Mutations in a nanobody modelled against a muconolactone isomerase domain-containing protein

The binder covered a largely helical surface and the adjoining loops of a muconolactone isomerase domain-containing protein from unclassified Chloroflexota. All structures and mutational effects described here came from computational prediction, and none was measured.

Target: MQFLVLTKAGTTNLPPQVMLQLVRQTFEMVLEKREPRIKQAFSFAGERAGAFIIEAGSAEELSDIVSNLPFSGVVDVSIHALTTTEQALKTIKNAEQRVAQMAPAMGR

Starting nanobody: QVQLVESGGGLVQSGDSLRLSCTASGRDASIYLAGWYRQAPGKRRELVADINFNGFAGYADSVKGRFTISRDNTKDTVYLQMNSLKPEDTAVYYCNAYILASRRSYWGKGTQVTVSS

The surface ran from a loop bearing target L14 and P15, along a helix presenting V18, Q21, L22, R24, Q25 and M29, to R34, and took in the neighbouring stretch from S67 to V74. Residues are numbered sequentially along each chain, without an antibody numbering scheme. Every mutation was in the binder and was made on the best design so far.

Step 1. Carrying Y32F and R103S, the binder was predicted to attach less firmly than the starting design. In CDR1, Y32 had packed against target L22 and G73 and hydrogen-bonded to the backbone of P70 and G73. Phenylalanine, which lacks the hydroxyl, lost these contacts and lay against V18. In CDR3, S103 gave up a marginal contact with target T12. Neither mutation was kept.

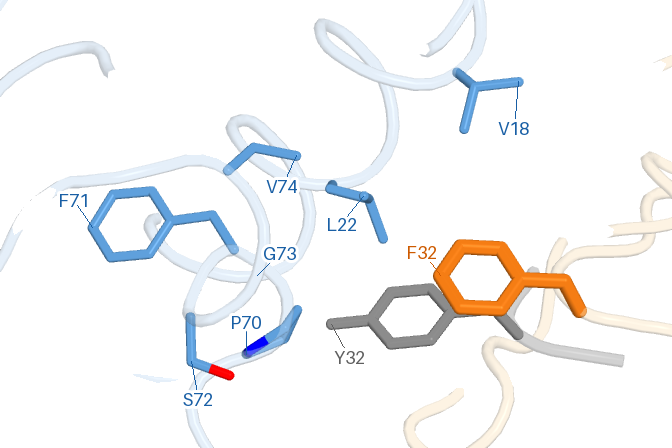
Y32F near target V18, L22, P70 and G73, with the old side chain gray, the new one orange and target residues blue. Throughout, dashed lines are the polar contacts of just the one model drawn; the text goes by what most predictions agree on, which may be fewer bonds.

Step 2. Predicted affinity after L33P and F56L stood far below that of the starting design. L33 in CDR1 had rested on target V18, Q21 and L22, while F56 in CDR2 had covered Q25, E28, M29 and R34. The variant could not be placed reliably, so its contacts were unknown.

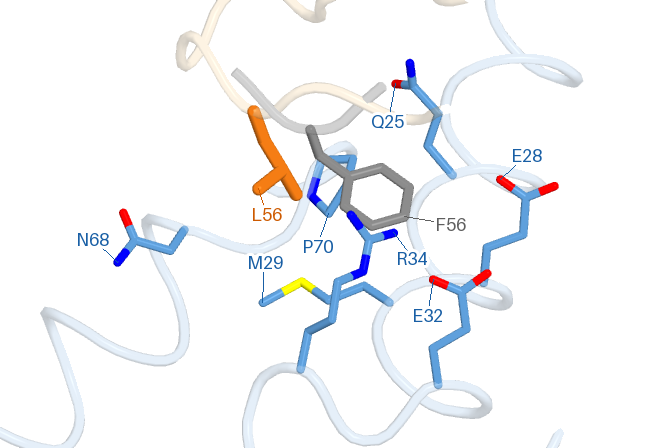
F56L beside target Q25, E28, M29 and R34.

Step 3. With N52A and N54Q, both in CDR2, modelled target engagement improved. A52 gave up the asparagine's hydrogen bond to target Q25 but still packed against P70. The longer Q54 exchanged a bond to the N68 backbone for bonds to S72 and the backbone of S67 and L69. A small residue against the proline, the longer polar reach or both may have helped. The pair was carried forward.

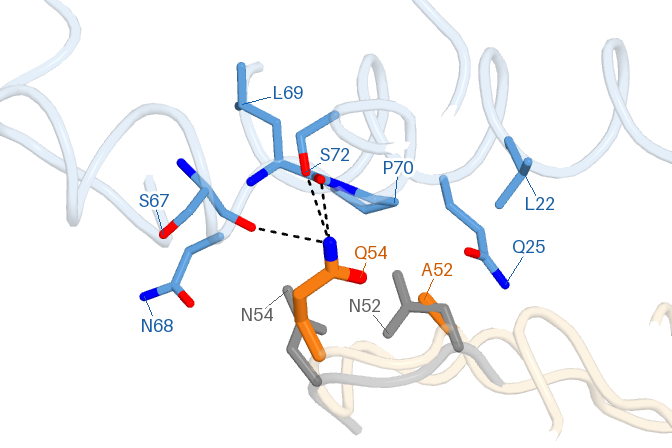
N54Q and N52A among target Q25, S67, N68, L69, P70 and S72.

Step 4. Introducing Y32T and R103P greatly decreased predicted affinity. Neither new residue held a steady contact with the target. Threonine was probably too short to reach target L22 and the backbone at P70 and G73 as tyrosine had, although proline may also have distorted CDR3.

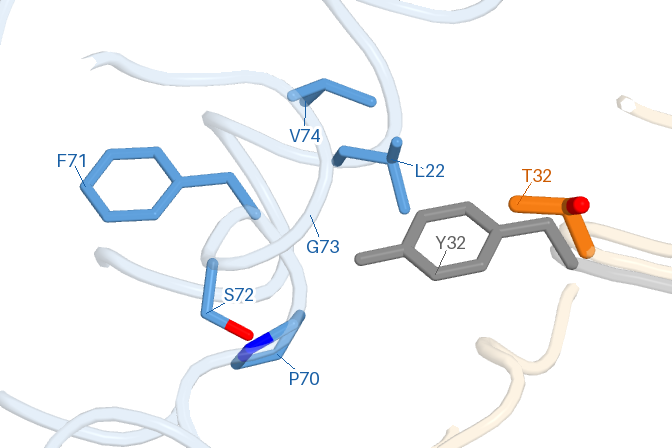
Y32T facing target L22, P70 and G73.

Step 5. With Y32R and F56T, the binder was expected to attach far less firmly than the best design so far, and no dependable binding geometry emerged. Both aromatic rings were removed, one from target L22 and G73, the other from a patch spanning Q25, E28, M29, E32 and R34. Their separate contributions could not be resolved.

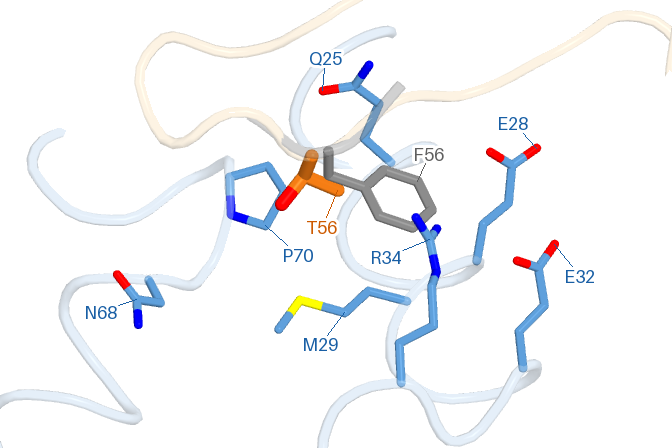
F56T beside target Q25, M29, E32 and R34.

Step 6. Computed affinity after D50H and F56Y fell far below that of the best design so far. D50 in CDR2 had formed a salt bridge with target R24 and hydrogen bonds with Q21 and Q25. Histidine removed the negative charge, while tyrosine added a hydroxyl to the ring beside target M29. Either could have been costly, but the variant's placement was too uncertain to tell.

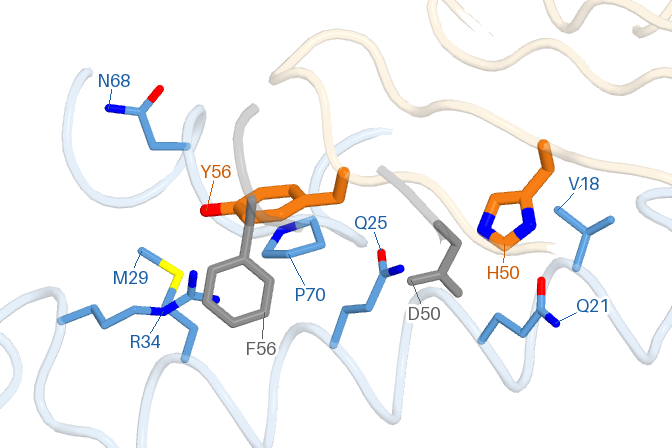
F56Y and D50H near target Q21, Q25, M29 and R34.

Step 7. Predicted engagement was sharply reduced by I51K and S105R. Position 51 in CDR2 only grazed target Q25 before and after. In CDR3, serine had brushed target P15 and V18, whereas R105 hydrogen-bonded to Q21. Meanwhile, binder Y32 lost its hold on L22 and the P70 and G73 backbone, suggesting that the long, positive side chains had shifted the interface.

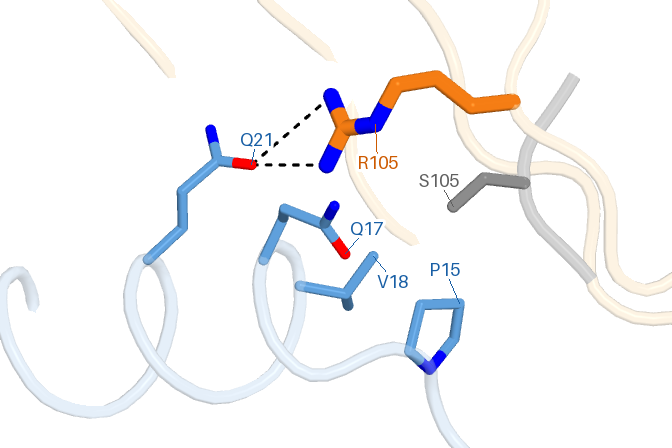
S105R near target P15, Q17, V18 and Q21.

Step 8. Introducing Y32D and F56L caused a large drop in modelled affinity and left no trustworthy complex. Aspartate put a short, charged group where a ring had met target L22, and leucine offered less surface than phenylalanine to the patch around M29. Both changes plausibly weakened packing.

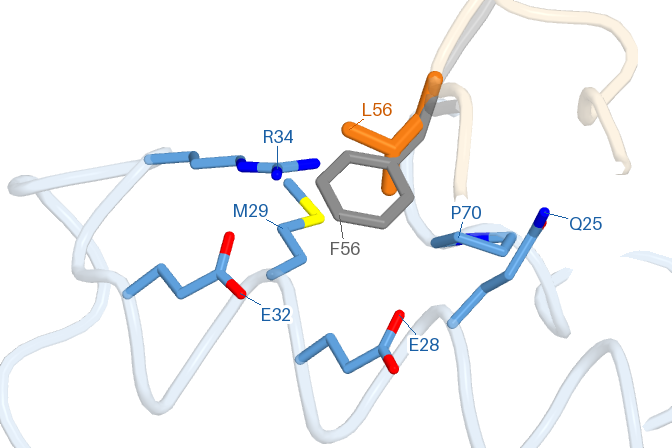
F56L with target Q25, E28, M29, E32 and R34.

Step 9. Carrying L33H and F56M, the binder was predicted to hold the target much less firmly, and its position was again uncertain. Histidine brought polarity to a site facing target V18 and L22. Methionine kept position 56 hydrophobic but lacked a flat, rigid face, which may have mattered.

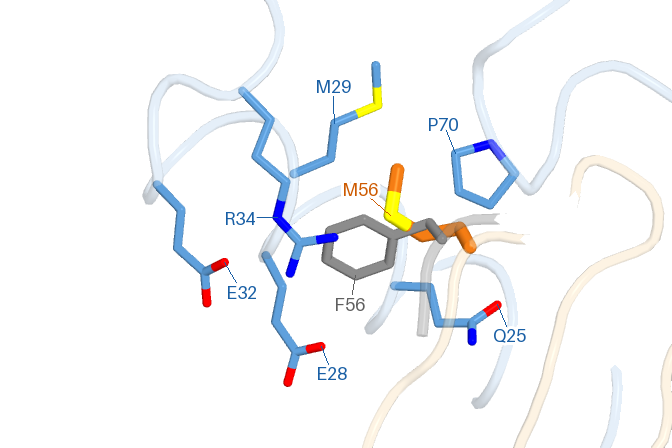
F56M beside target Q25, M29 and R34.

Step 10. Predicted affinity after L33P and F56W stood about level with that of the best design so far. P33 preserved the leucine's packing on target V18, Q21 and L22. W56 kept M29 and R34, left Q25, E28 and E32, and reached P70 and the N68 backbone. Proline was therefore tolerable in this setting, which cast suspicion on F56L in step 2, although the backgrounds differed. The pair was not adopted.

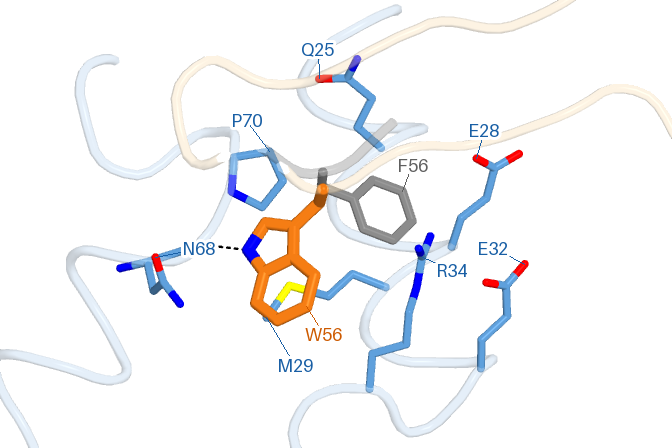
F56W among target M29, R34, N68 and P70.

Step 11. With A52N and Y98R, computed engagement was greatly reduced, and the complex could not be modelled with confidence. Y98 in CDR3 had packed on target L14, P15 and V18, a nonpolar patch poorly suited to a charge. Because the starting design had accommodated N52, arginine was the likelier cause.

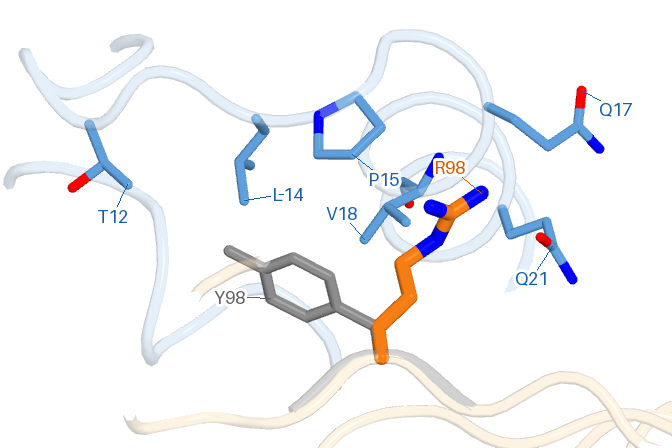
Y98R near target L14, P15 and V18, with the variant laid onto the earlier design's pose.

Step 12. Introducing Y98H and S105N decreased predicted affinity. H98 still packed on target L14, P15 and V18, and N105 remained at the fringe, now also brushing Q17. Binder N96 even gained a hydrogen bond to Q17. The contacts did not explain the decline, though a more polar ring may have suited the patch less well.

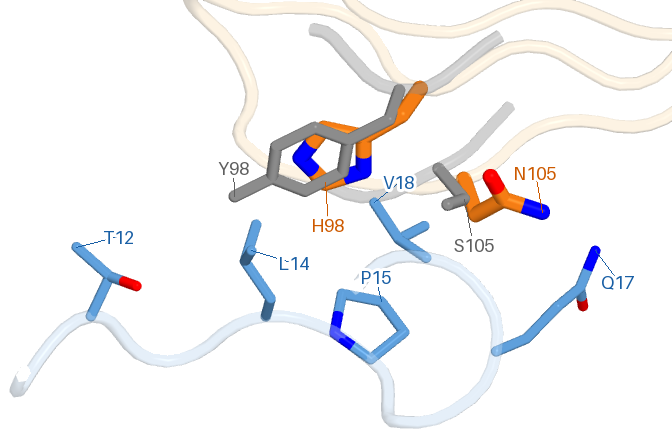
Y98H and S105N near target L14, P15, Q17 and V18.

Step 13. With Q54F and R103L, the binder was expected to attach far less firmly, and no reliable arrangement was found. R103 had only skimmed target T12, whereas Q54 had hydrogen-bonded to S72 and the S67 and L69 backbone. A phenylalanine side chain cannot make such bonds, so it was the more probable liability.

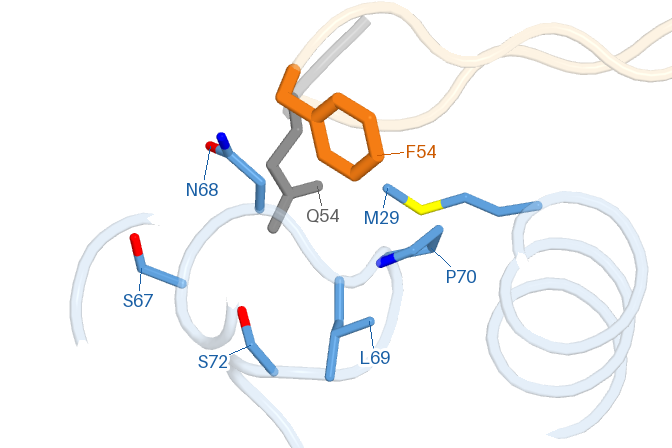
Q54F beside target S67, N68, L69 and S72.

Step 14. Modelled affinity after Y32G and R103K lay far below that of the best design so far. G32 made no steady contact, leaving the tyrosine's site at target L22, P70 and G73 without its ring. K103 kept the positive charge and stayed peripheral, near target P15, so the loss most likely arose at position 32.

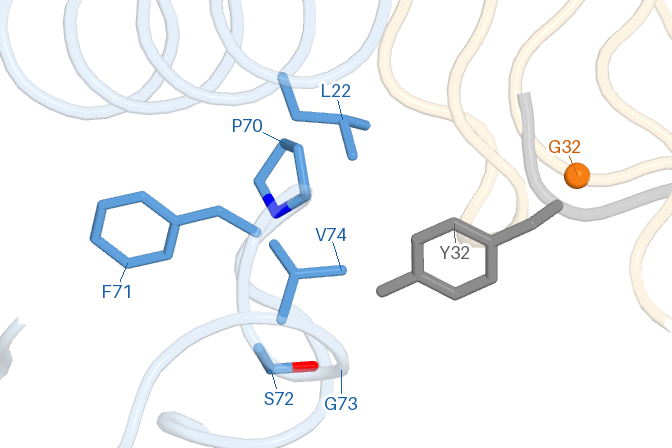
Y32G facing target L22, P70 and G73.

Step 15. Predicted engagement improved with N96Q and S105E, both in CDR3. N96 had by then lacked a steady partner, and the longer glutamine reached target Q21 with a hydrogen bond. E105 packed against P15 and V18, which serine had only brushed. Added reach at either position could account for the gain, and both mutations were carried forward.

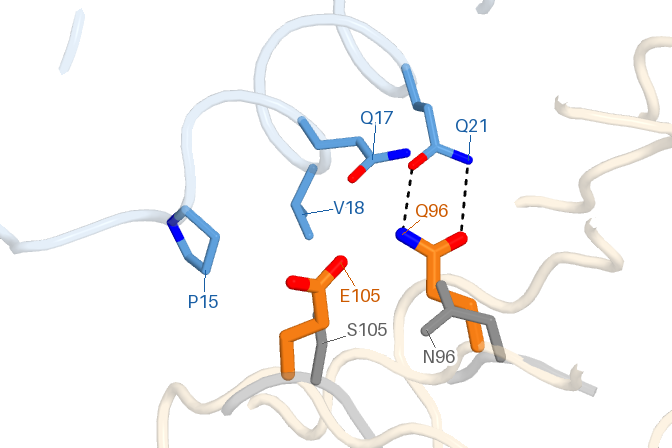
S105E and N96Q near target P15, Q17, V18 and Q21.

Step 16. Introducing Q54Y and Y98M greatly lowered computed affinity. Y54 lay against target S67 and N68 but made none of the glutamine's hydrogen bonds. M98 kept L14 and V18 and lost P15. Either the missing polar contacts or the missing ring at 98 could have been responsible.

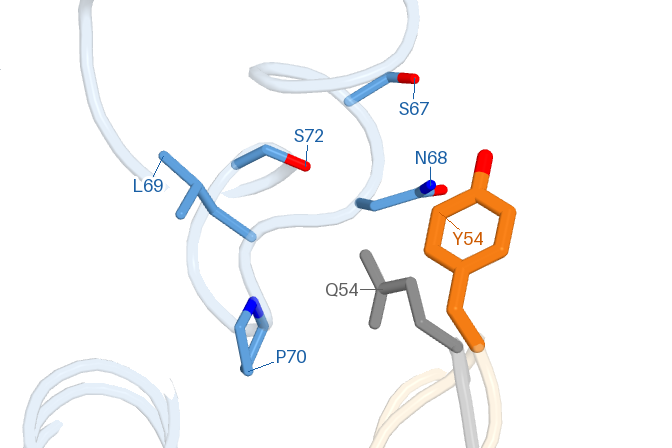
Q54Y beside target S67, N68, L69 and S72.

Step 17. Carrying Q54N and Y98F, the binder was predicted to attach more firmly. N54, the original residue, again bonded to the target N68 backbone, and neighbouring binder F53 gained packing on N68 and L69. F98 touched L14 and V18, as methionine had, so lost contact with P15 was not prohibitive. A nonpolar ring may have fitted this patch better, though its effect was not isolated. Both mutations were kept.

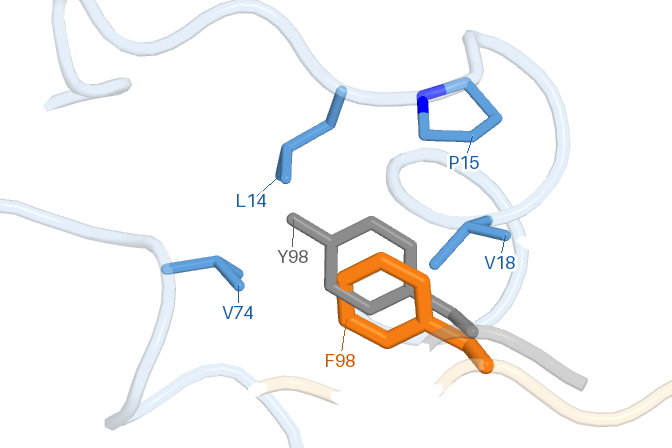
Y98F beside target L14, P15 and V18.

Step 18. Predicted affinity after D50N and F98S stood far below that of the best design so far, with no credible docked structure. Asparagine could not supply the charge that had paired with target R24, and serine offered little surface to L14 and V18. Either loss might have sufficed.

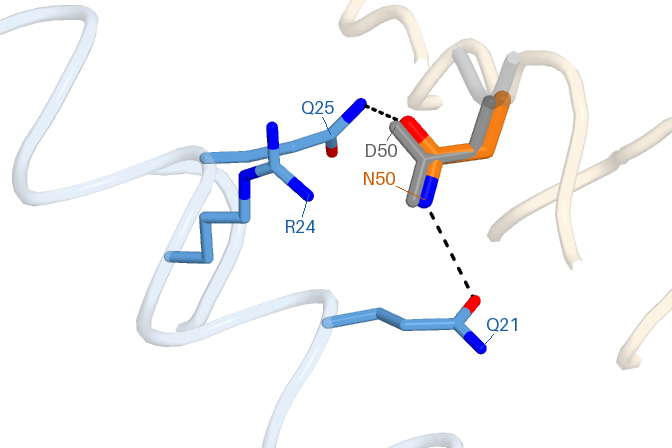
D50N near target Q21, R24 and Q25.

Step 19. With A52Q and N54Y, modelled engagement was strongly reduced. Q52 stayed against target P70 and bonded to its backbone, but lost the alanine's backbone bond to Q25. Y54 only grazed S67 and N68, and binder F53 lost its packing on N68, L69 and P70. The bulkier pair probably pushed this part of CDR2 away. Neither mutation was kept.

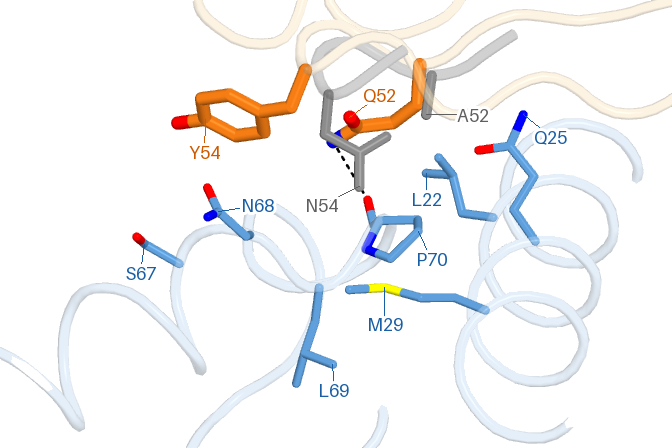
N54Y and A52Q among target Q25, S67, N68, L69 and P70.

The best design overall came from step 17 and differed from the start by N52A, N96Q, Y98F and S105E. Its interface was modelled with confidence, and its predicted binding was far stronger than that of the starting nanobody.

Final design: QVQLVESGGGLVQSGDSLRLSCTASGRDASIYLAGWYRQAPGKRRELVADIAFNGFAGYADSVKGRFTISRDNTKDTVYLQMNSLKPEDTAVYYCQAFILASRREYWGKGTQVTVSS

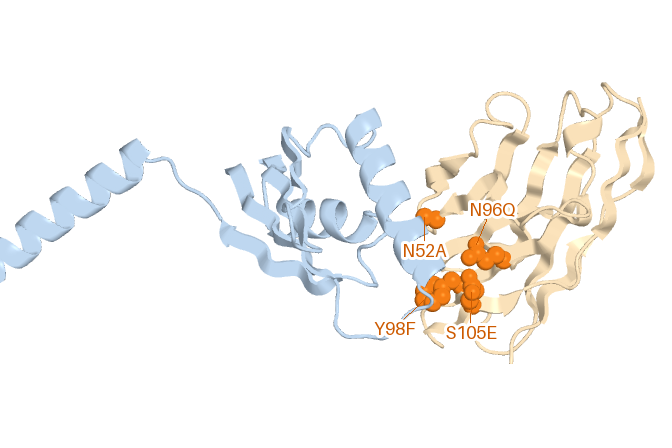
The whole final complex, with the target pale blue, the binder pale orange and side chains that differ from the start as orange spheres.

Because mutations were made in pairs, preferences at single positions remained inferences. The predictions favored nonpolar cover for the target's hydrophobic patches: binder Y32 on L22, with hydrogen bonds to the P70 and G73 backbone, L33 on V18 and L22, F98 on L14 and V18, and F56 across M29 and R34. Along the helix, they favored an acidic D50 opposite target R24 and Q25, with Q96 and framework Y37 bonding to Q21, and E105 lying on P15 and V18 and bonding to Q17. Around target N68 and P70, they favored a small A52, an aromatic F53 and an amide side chain at 54.

The predictions argued against replacing Y32, removing the charge at 50, placing an aromatic residue at 54, or putting a polar, charged or flexible side chain at 98. The same held for adding positive charges at 51 and 105 together. At 56, tryptophan alongside P33 was the only replacement that preserved predicted affinity.